# Tuning a nanobody against Coil containing protein

Target, Coil containing protein: MNALQIAANPTFQAIAIQEALETLSSDTGIAVTALIEQFPRNLKLQTRVAEMVAKAAEVMAESLNK

Starting nanobody, numbered sequentially rather than by an antibody scheme: EVQLVESGGGLVQPGGSLTLSCAASGSSISTYDVAWYRQAPGKKRELVAGITSLGRTNYMDSVKGRFTISRDNAKNSVYLQMNSLRAEDTAVYYCAAFRSVGGGFELYWGQGTLVTVSS

All structures and binding outcomes here are computational predictions, and none has been measured.

## F105P

Phe105, in the binder's CDR3 loop, rests against Ala56 and Val59 on a target helix. What happens with proline in its place?

The mutant is predicted to bind far worse than the starting design, our first baseline. No reliable bound structure emerges, but proline probably both uncovers the nonpolar patch and constrains the loop.

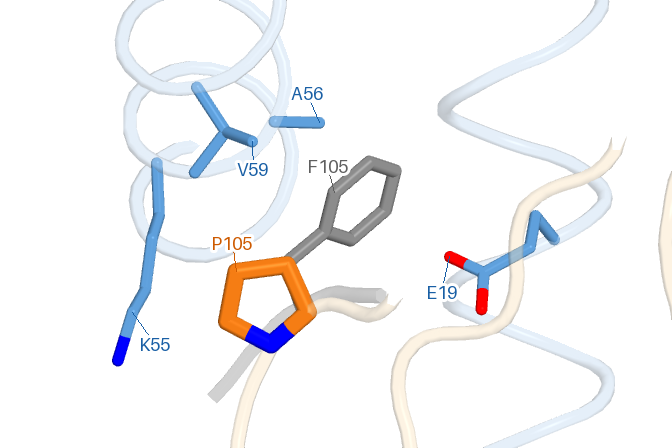
F105P laid onto the baseline pose near target Glu19, Lys55, Ala56 and Val59, with the old side chain gray, the new one orange and target residues blue. Throughout, dashed lines are the polar contacts of just the one model drawn; the text counts only contacts that most of the models share.

## L107H

Further along CDR3, Leu107 lies against the target's Val59 and Met60. How does histidine compare?

Predicted binding is sharply reduced, and the mutant cannot be placed with confidence. A polar ring is likely a poor partner for two greasy side chains.

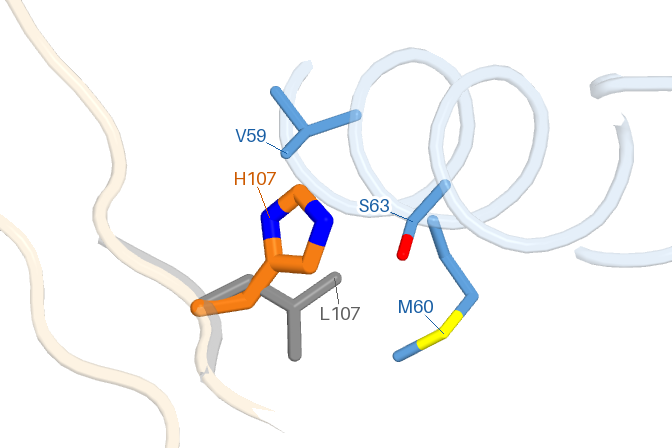
L107H laid onto the baseline pose, with target Val59, Met60 and Ser63.

## L54K

Leu54 in CDR2 touches the target's Glu22. What does a positive lysine do beside this acid?

It ranks worse. The pose is too uncertain to show a salt bridge, and an exposed charge pair may not repay the loss of leucine's packing.

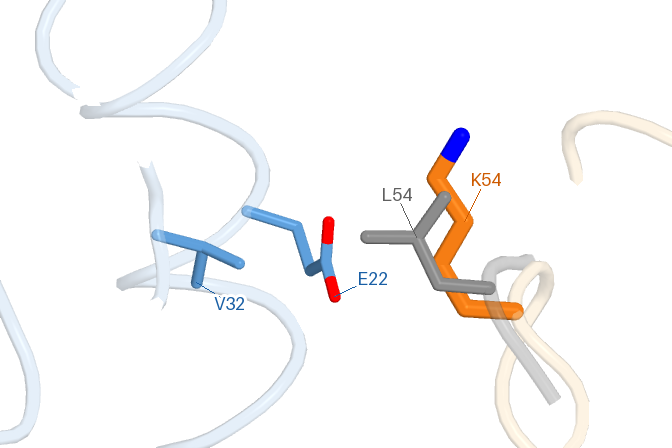
L54K beside target Glu22 and Val32.

## L107S

Can a small serine take over from the binder's Leu107 against target Val59 and Met60?

The swap brings a large predicted loss and no dependable pose. Serine is presumably too short and polar to cover this surface.

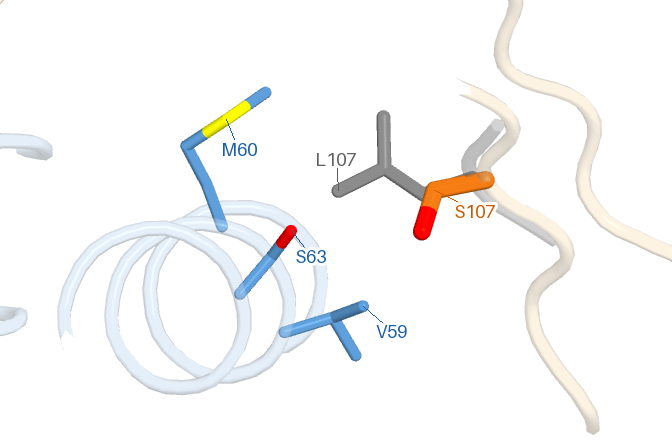
L107S overlaid on the baseline pose, near target Val59, Met60 and Ser63.

## F98I

Phe98 in CDR3 leans on the target's Ile15. Does isoleucine, also hydrophobic, serve as well?

This mutant is predicted to bind far worse. Its placement is unresolved, but the result suggests that the ring's reach or flat shape matters beyond simple greasiness.

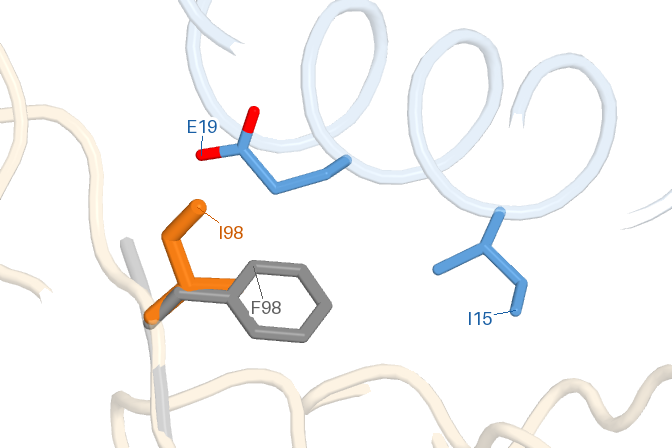
F98I laid onto the baseline pose, with target Ile15 and Glu19.

## L107R

Arginine has a long carbon stem and a charged tip. How does it fare where the binder's Leu107 meets target Val59 and Met60?

It ranks far worse, with no trustworthy model of the complex. Burying a charge against nonpolar residues is the likely cost.

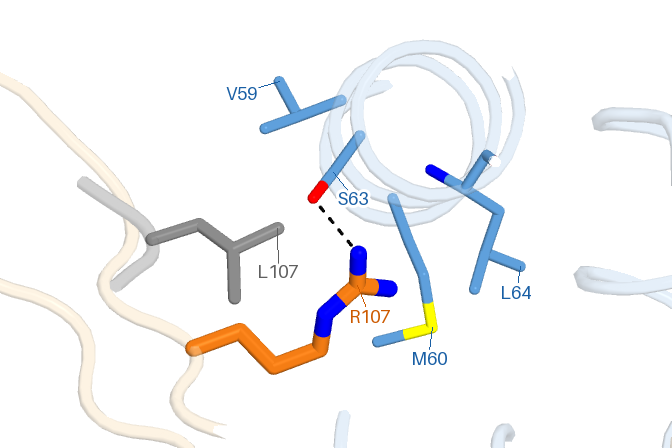
L107R near target Val59, Met60, Ser63 and Leu64.

## L107T

What if threonine, branched and bearing a hydroxyl, replaces Leu107 over the target's Val59 and Met60?

Predicted binding is greatly reduced, and the bound arrangement is uncertain. One methyl group probably cannot offset a hydroxyl on this patch.

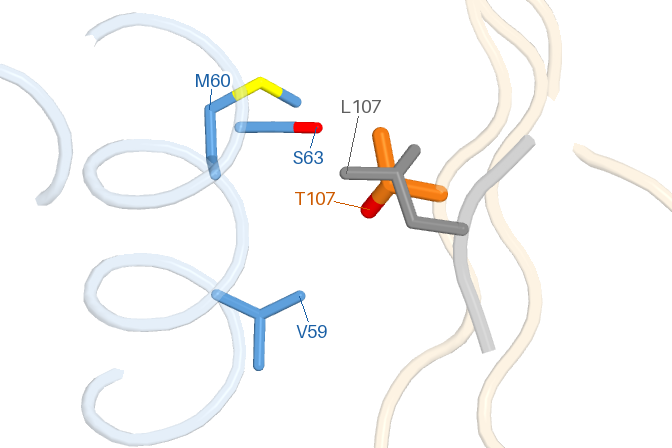
L107T beside target Val59, Met60 and Ser63.

## S100K

Ser100 in CDR3 makes backbone and side-chain hydrogen bonds with the target's Glu19 and touches its Thr23. What comes of offering that glutamate a lysine?

The result is a large predicted loss, without a reliable pose. Lysine removes the hydroxyl and may be too long for the space, despite its complementary charge.

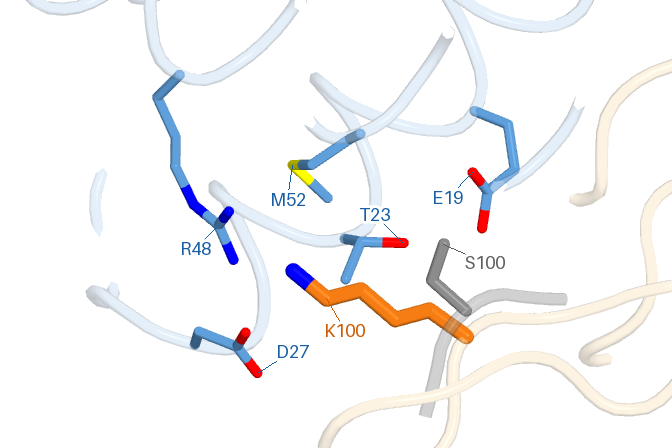
S100K laid onto the baseline pose, among target Glu19, Thr23, Asp27, Arg48 and Met52.

## L107V

Valine is one carbon smaller than the binder's Leu107. How does it suit target Val59 and Met60?

Predicted binding is about unchanged, so the baseline keeps leucine. Valine still meets the target's Met60 and trades Val59 for Ser63. Since the similarly shaped threonine fares far worse, nonpolar character appears to be what counts.

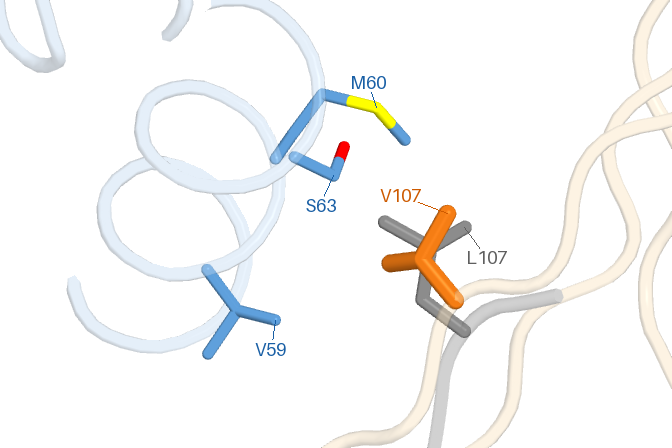
L107V with target Val59, Met60 and Ser63.

## R56V

Arg56 in CDR2 lies against the target's Gln18. What follows when it becomes a short, uncharged valine?

The mutant is predicted to bind far better and becomes the baseline. Val56 also touches Gln18, so the contacts alone do not explain the gain. Perhaps a compact side chain packs there without the cost of immobilizing and partly dehydrating arginine.

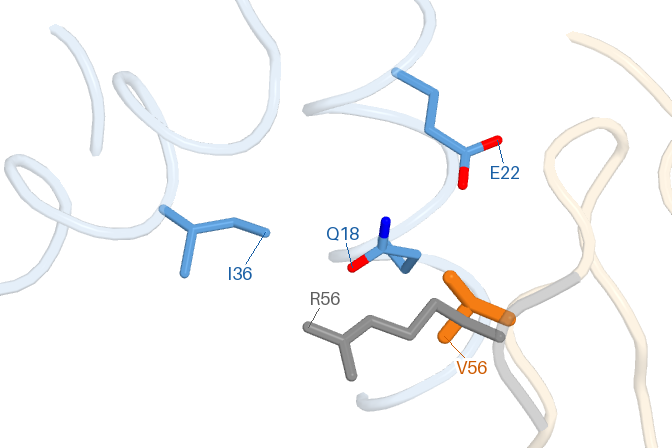
R56V near target Gln18, Glu22 and Ile36.

## V56I

With the binder's Val56 now on target Gln18, what does isoleucine's extra carbon do?

Predicted binding is reduced. Ile56 keeps the contact, and the binder's Ser53 even gains a hydrogen bond to target Glu22. The cause is not evident, though the extra bulk may fit less comfortably.

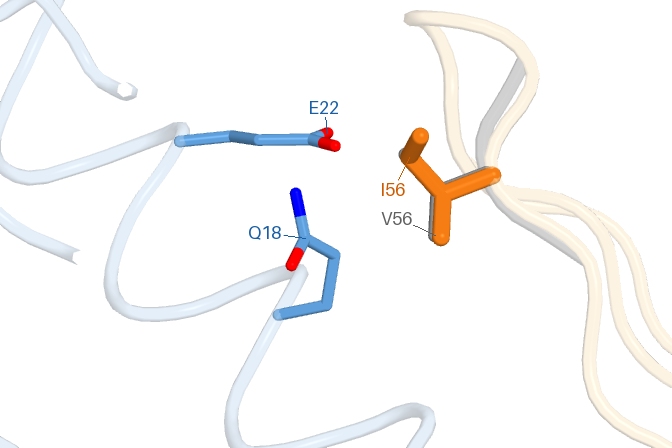
V56I beside target Gln18 and Glu22.

## V56N

The binder's Val56 touches a polar residue, target Gln18. How does a polar asparagine compare?

It ranks worse, although Asn56 stays on Gln18 and adds a hydrogen bond to target Glu22. That bond may not repay the amide's lost interactions with water.

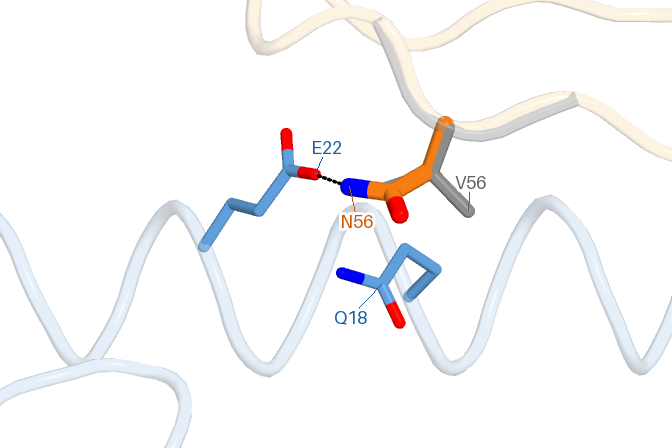
V56N with target Gln18 and Glu22.

## S53A

In the baseline, Ser53 of CDR2 only grazes the target's Glu22. What happens when alanine removes its hydroxyl?

Predicted binding is improved, and the swap joins R56V in the baseline. The binder's Ala53 and Leu54 both now make backbone hydrogen bonds to Glu22. Losing the hydroxyl plausibly lets the loop's backbone settle around the carboxylate.

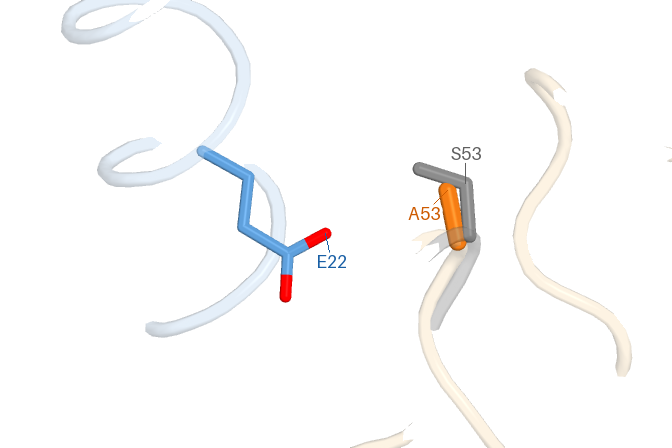
S53A beside target Glu22.

## L107F

Phenylalanine is nonpolar and larger than the binder's Leu107. How does it do against target Val59 and Met60?

It is predicted to bind far worse, and no convincing pose is found. Given that valine is tolerated, the ring probably exceeds the available room.

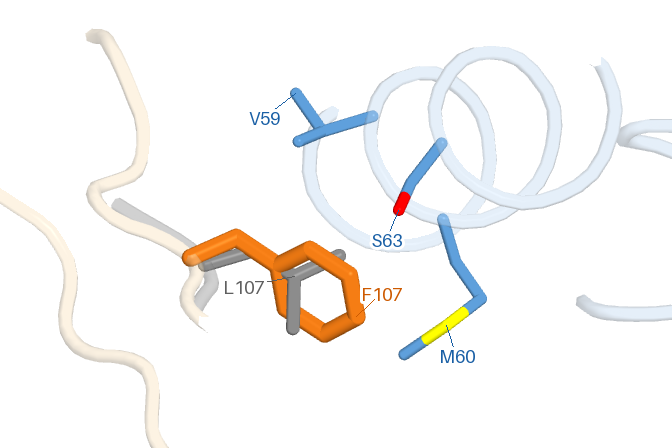
L107F overlaid on the baseline pose, with target Val59, Met60 and Ser63.

## G103L

Gly103 in CDR3 hardly reaches the target's Lys55. Does giving it a leucine side chain matter?

The mutant ranks about the same, and glycine stays. Leu103 merely brushes target Arg48 and Lys55, so it seems to bury little surface.

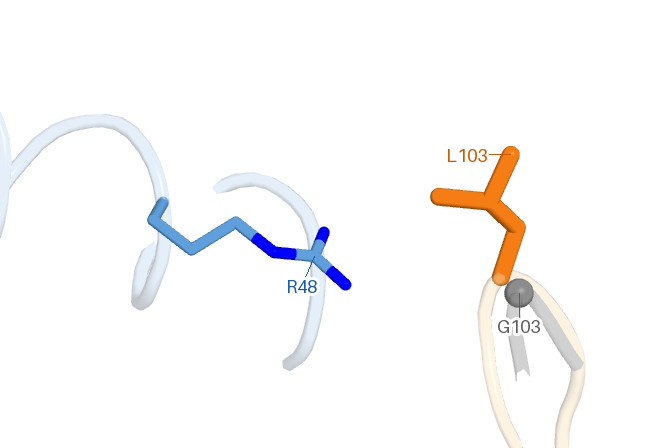
G103L near target Arg48.

## L54E

The binder's Leu54 now rests on target Glu22 and Val32, with a backbone hydrogen bond to Glu22. What does glutamate do here?

It brings a large predicted loss. Glu54 keeps the backbone bond and still touches Glu22, but loses Val32 and puts two negative charges close together. Lysine also ranks worse here, so lost nonpolar packing may hurt both mutants, with repulsion adding to this one's penalty.

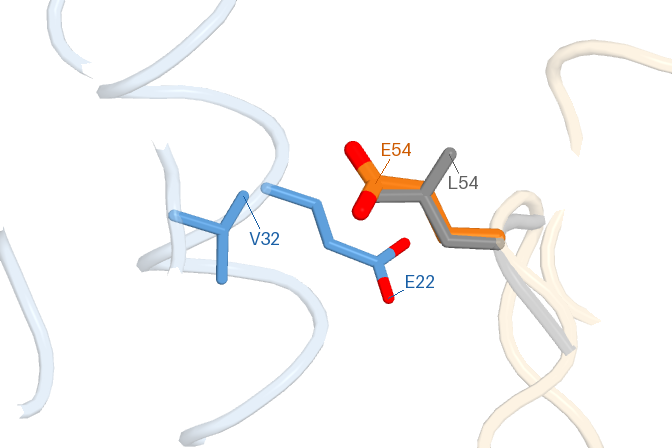
L54E with target Glu22 and Val32.

## V56T

Threonine nearly matches the shape of the binder's Val56, which sits on target Gln18. Are the two interchangeable?

Threonine is predicted to bind worse, though it keeps that contact. Together with the other swaps here, this suggests a preference for a side chain that is both compact and nonpolar.

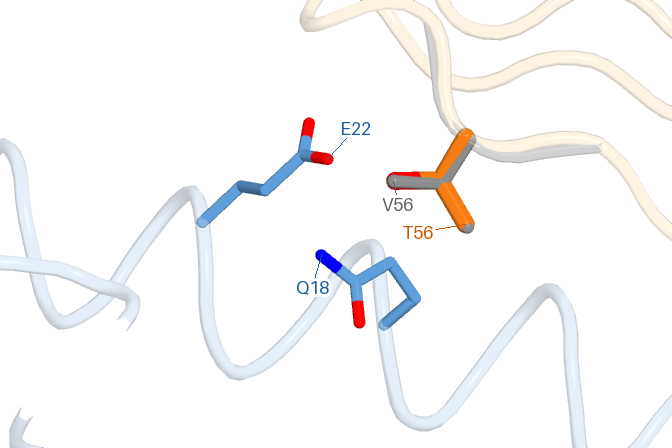
V56T near target Gln18 and Glu22.

## D33S

Asp33 in CDR1 presses on the target's Glu19 and lies near its Glu22. What is the effect of a smaller, neutral serine?

There is a predicted gain, and the swap is kept. Ser33 scarcely touches Glu19, so relief of charge repulsion is the likely reason. Elsewhere, the binder's Phe98 now reaches Glu19, and the binder's own Met60 meets target Asn9 and Thr11.

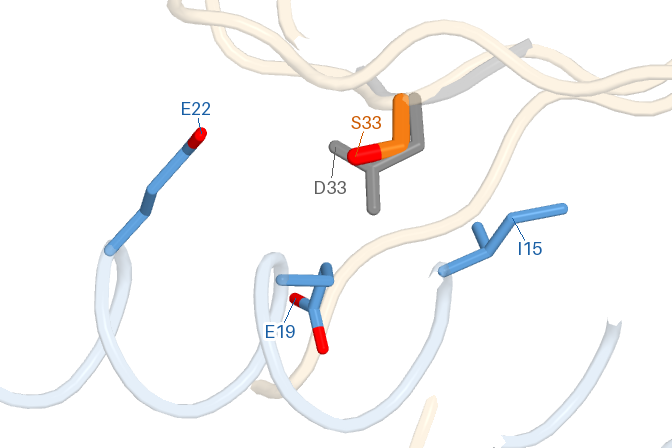
D33S beside target Ile15, Glu19 and Glu22.

## D33S+S53A+R56V

The best design overall carries these three swaps and is predicted to bind far better than the start, with a confidently modelled interface.

Final sequence: EVQLVESGGGLVQPGGSLTLSCAASGSSISTYSVAWYRQAPGKKRELVAGITALGVTNYMDSVKGRFTISRDNAKNSVYLQMNSLRAEDTAVYYCAAFRSVGGGFELYWGQGTLVTVSS

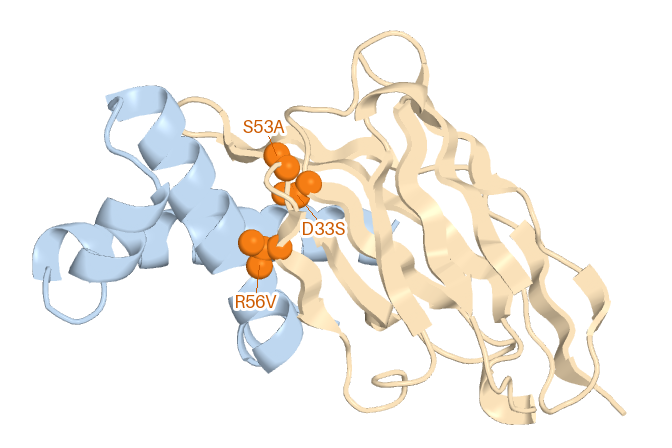
The final complex, with the target pale blue, the binder pale orange and the side chains of D33S+S53A+R56V as orange spheres.

## What this target wants from a binder

The predictions favor well-fitted hydrophobic side chains in CDR3: Phe98 on target Ile15, Phe105 on target Ala56 and Val59, and Leu107 on target Val59 and Met60. Position 107 accepts valine, but none of the polar, charged or aromatic replacements tried.

Around the target's Gln18, Glu19 and Glu22, they favor neutral binder residues: serine at 100 for hydrogen bonding, serine at 33, alanine at 53 with the backbone engaging Glu22, leucine at 54 and compact valine at 56.

Other modelled contacts go untested. The binder's Tyr37, Arg45 and Trp109 cover target Met60, Ser63 and Leu64, while its Leu47, Asn58 and Tyr59 meet the target helix from Thr11 to Ile15, and its Thr52 hydrogen-bonds to Glu22.

The predictions argue against acids near the two target glutamates, lysine at binder position 54 or 100 merely for its opposite charge, and giving up the ring at 98 or 105.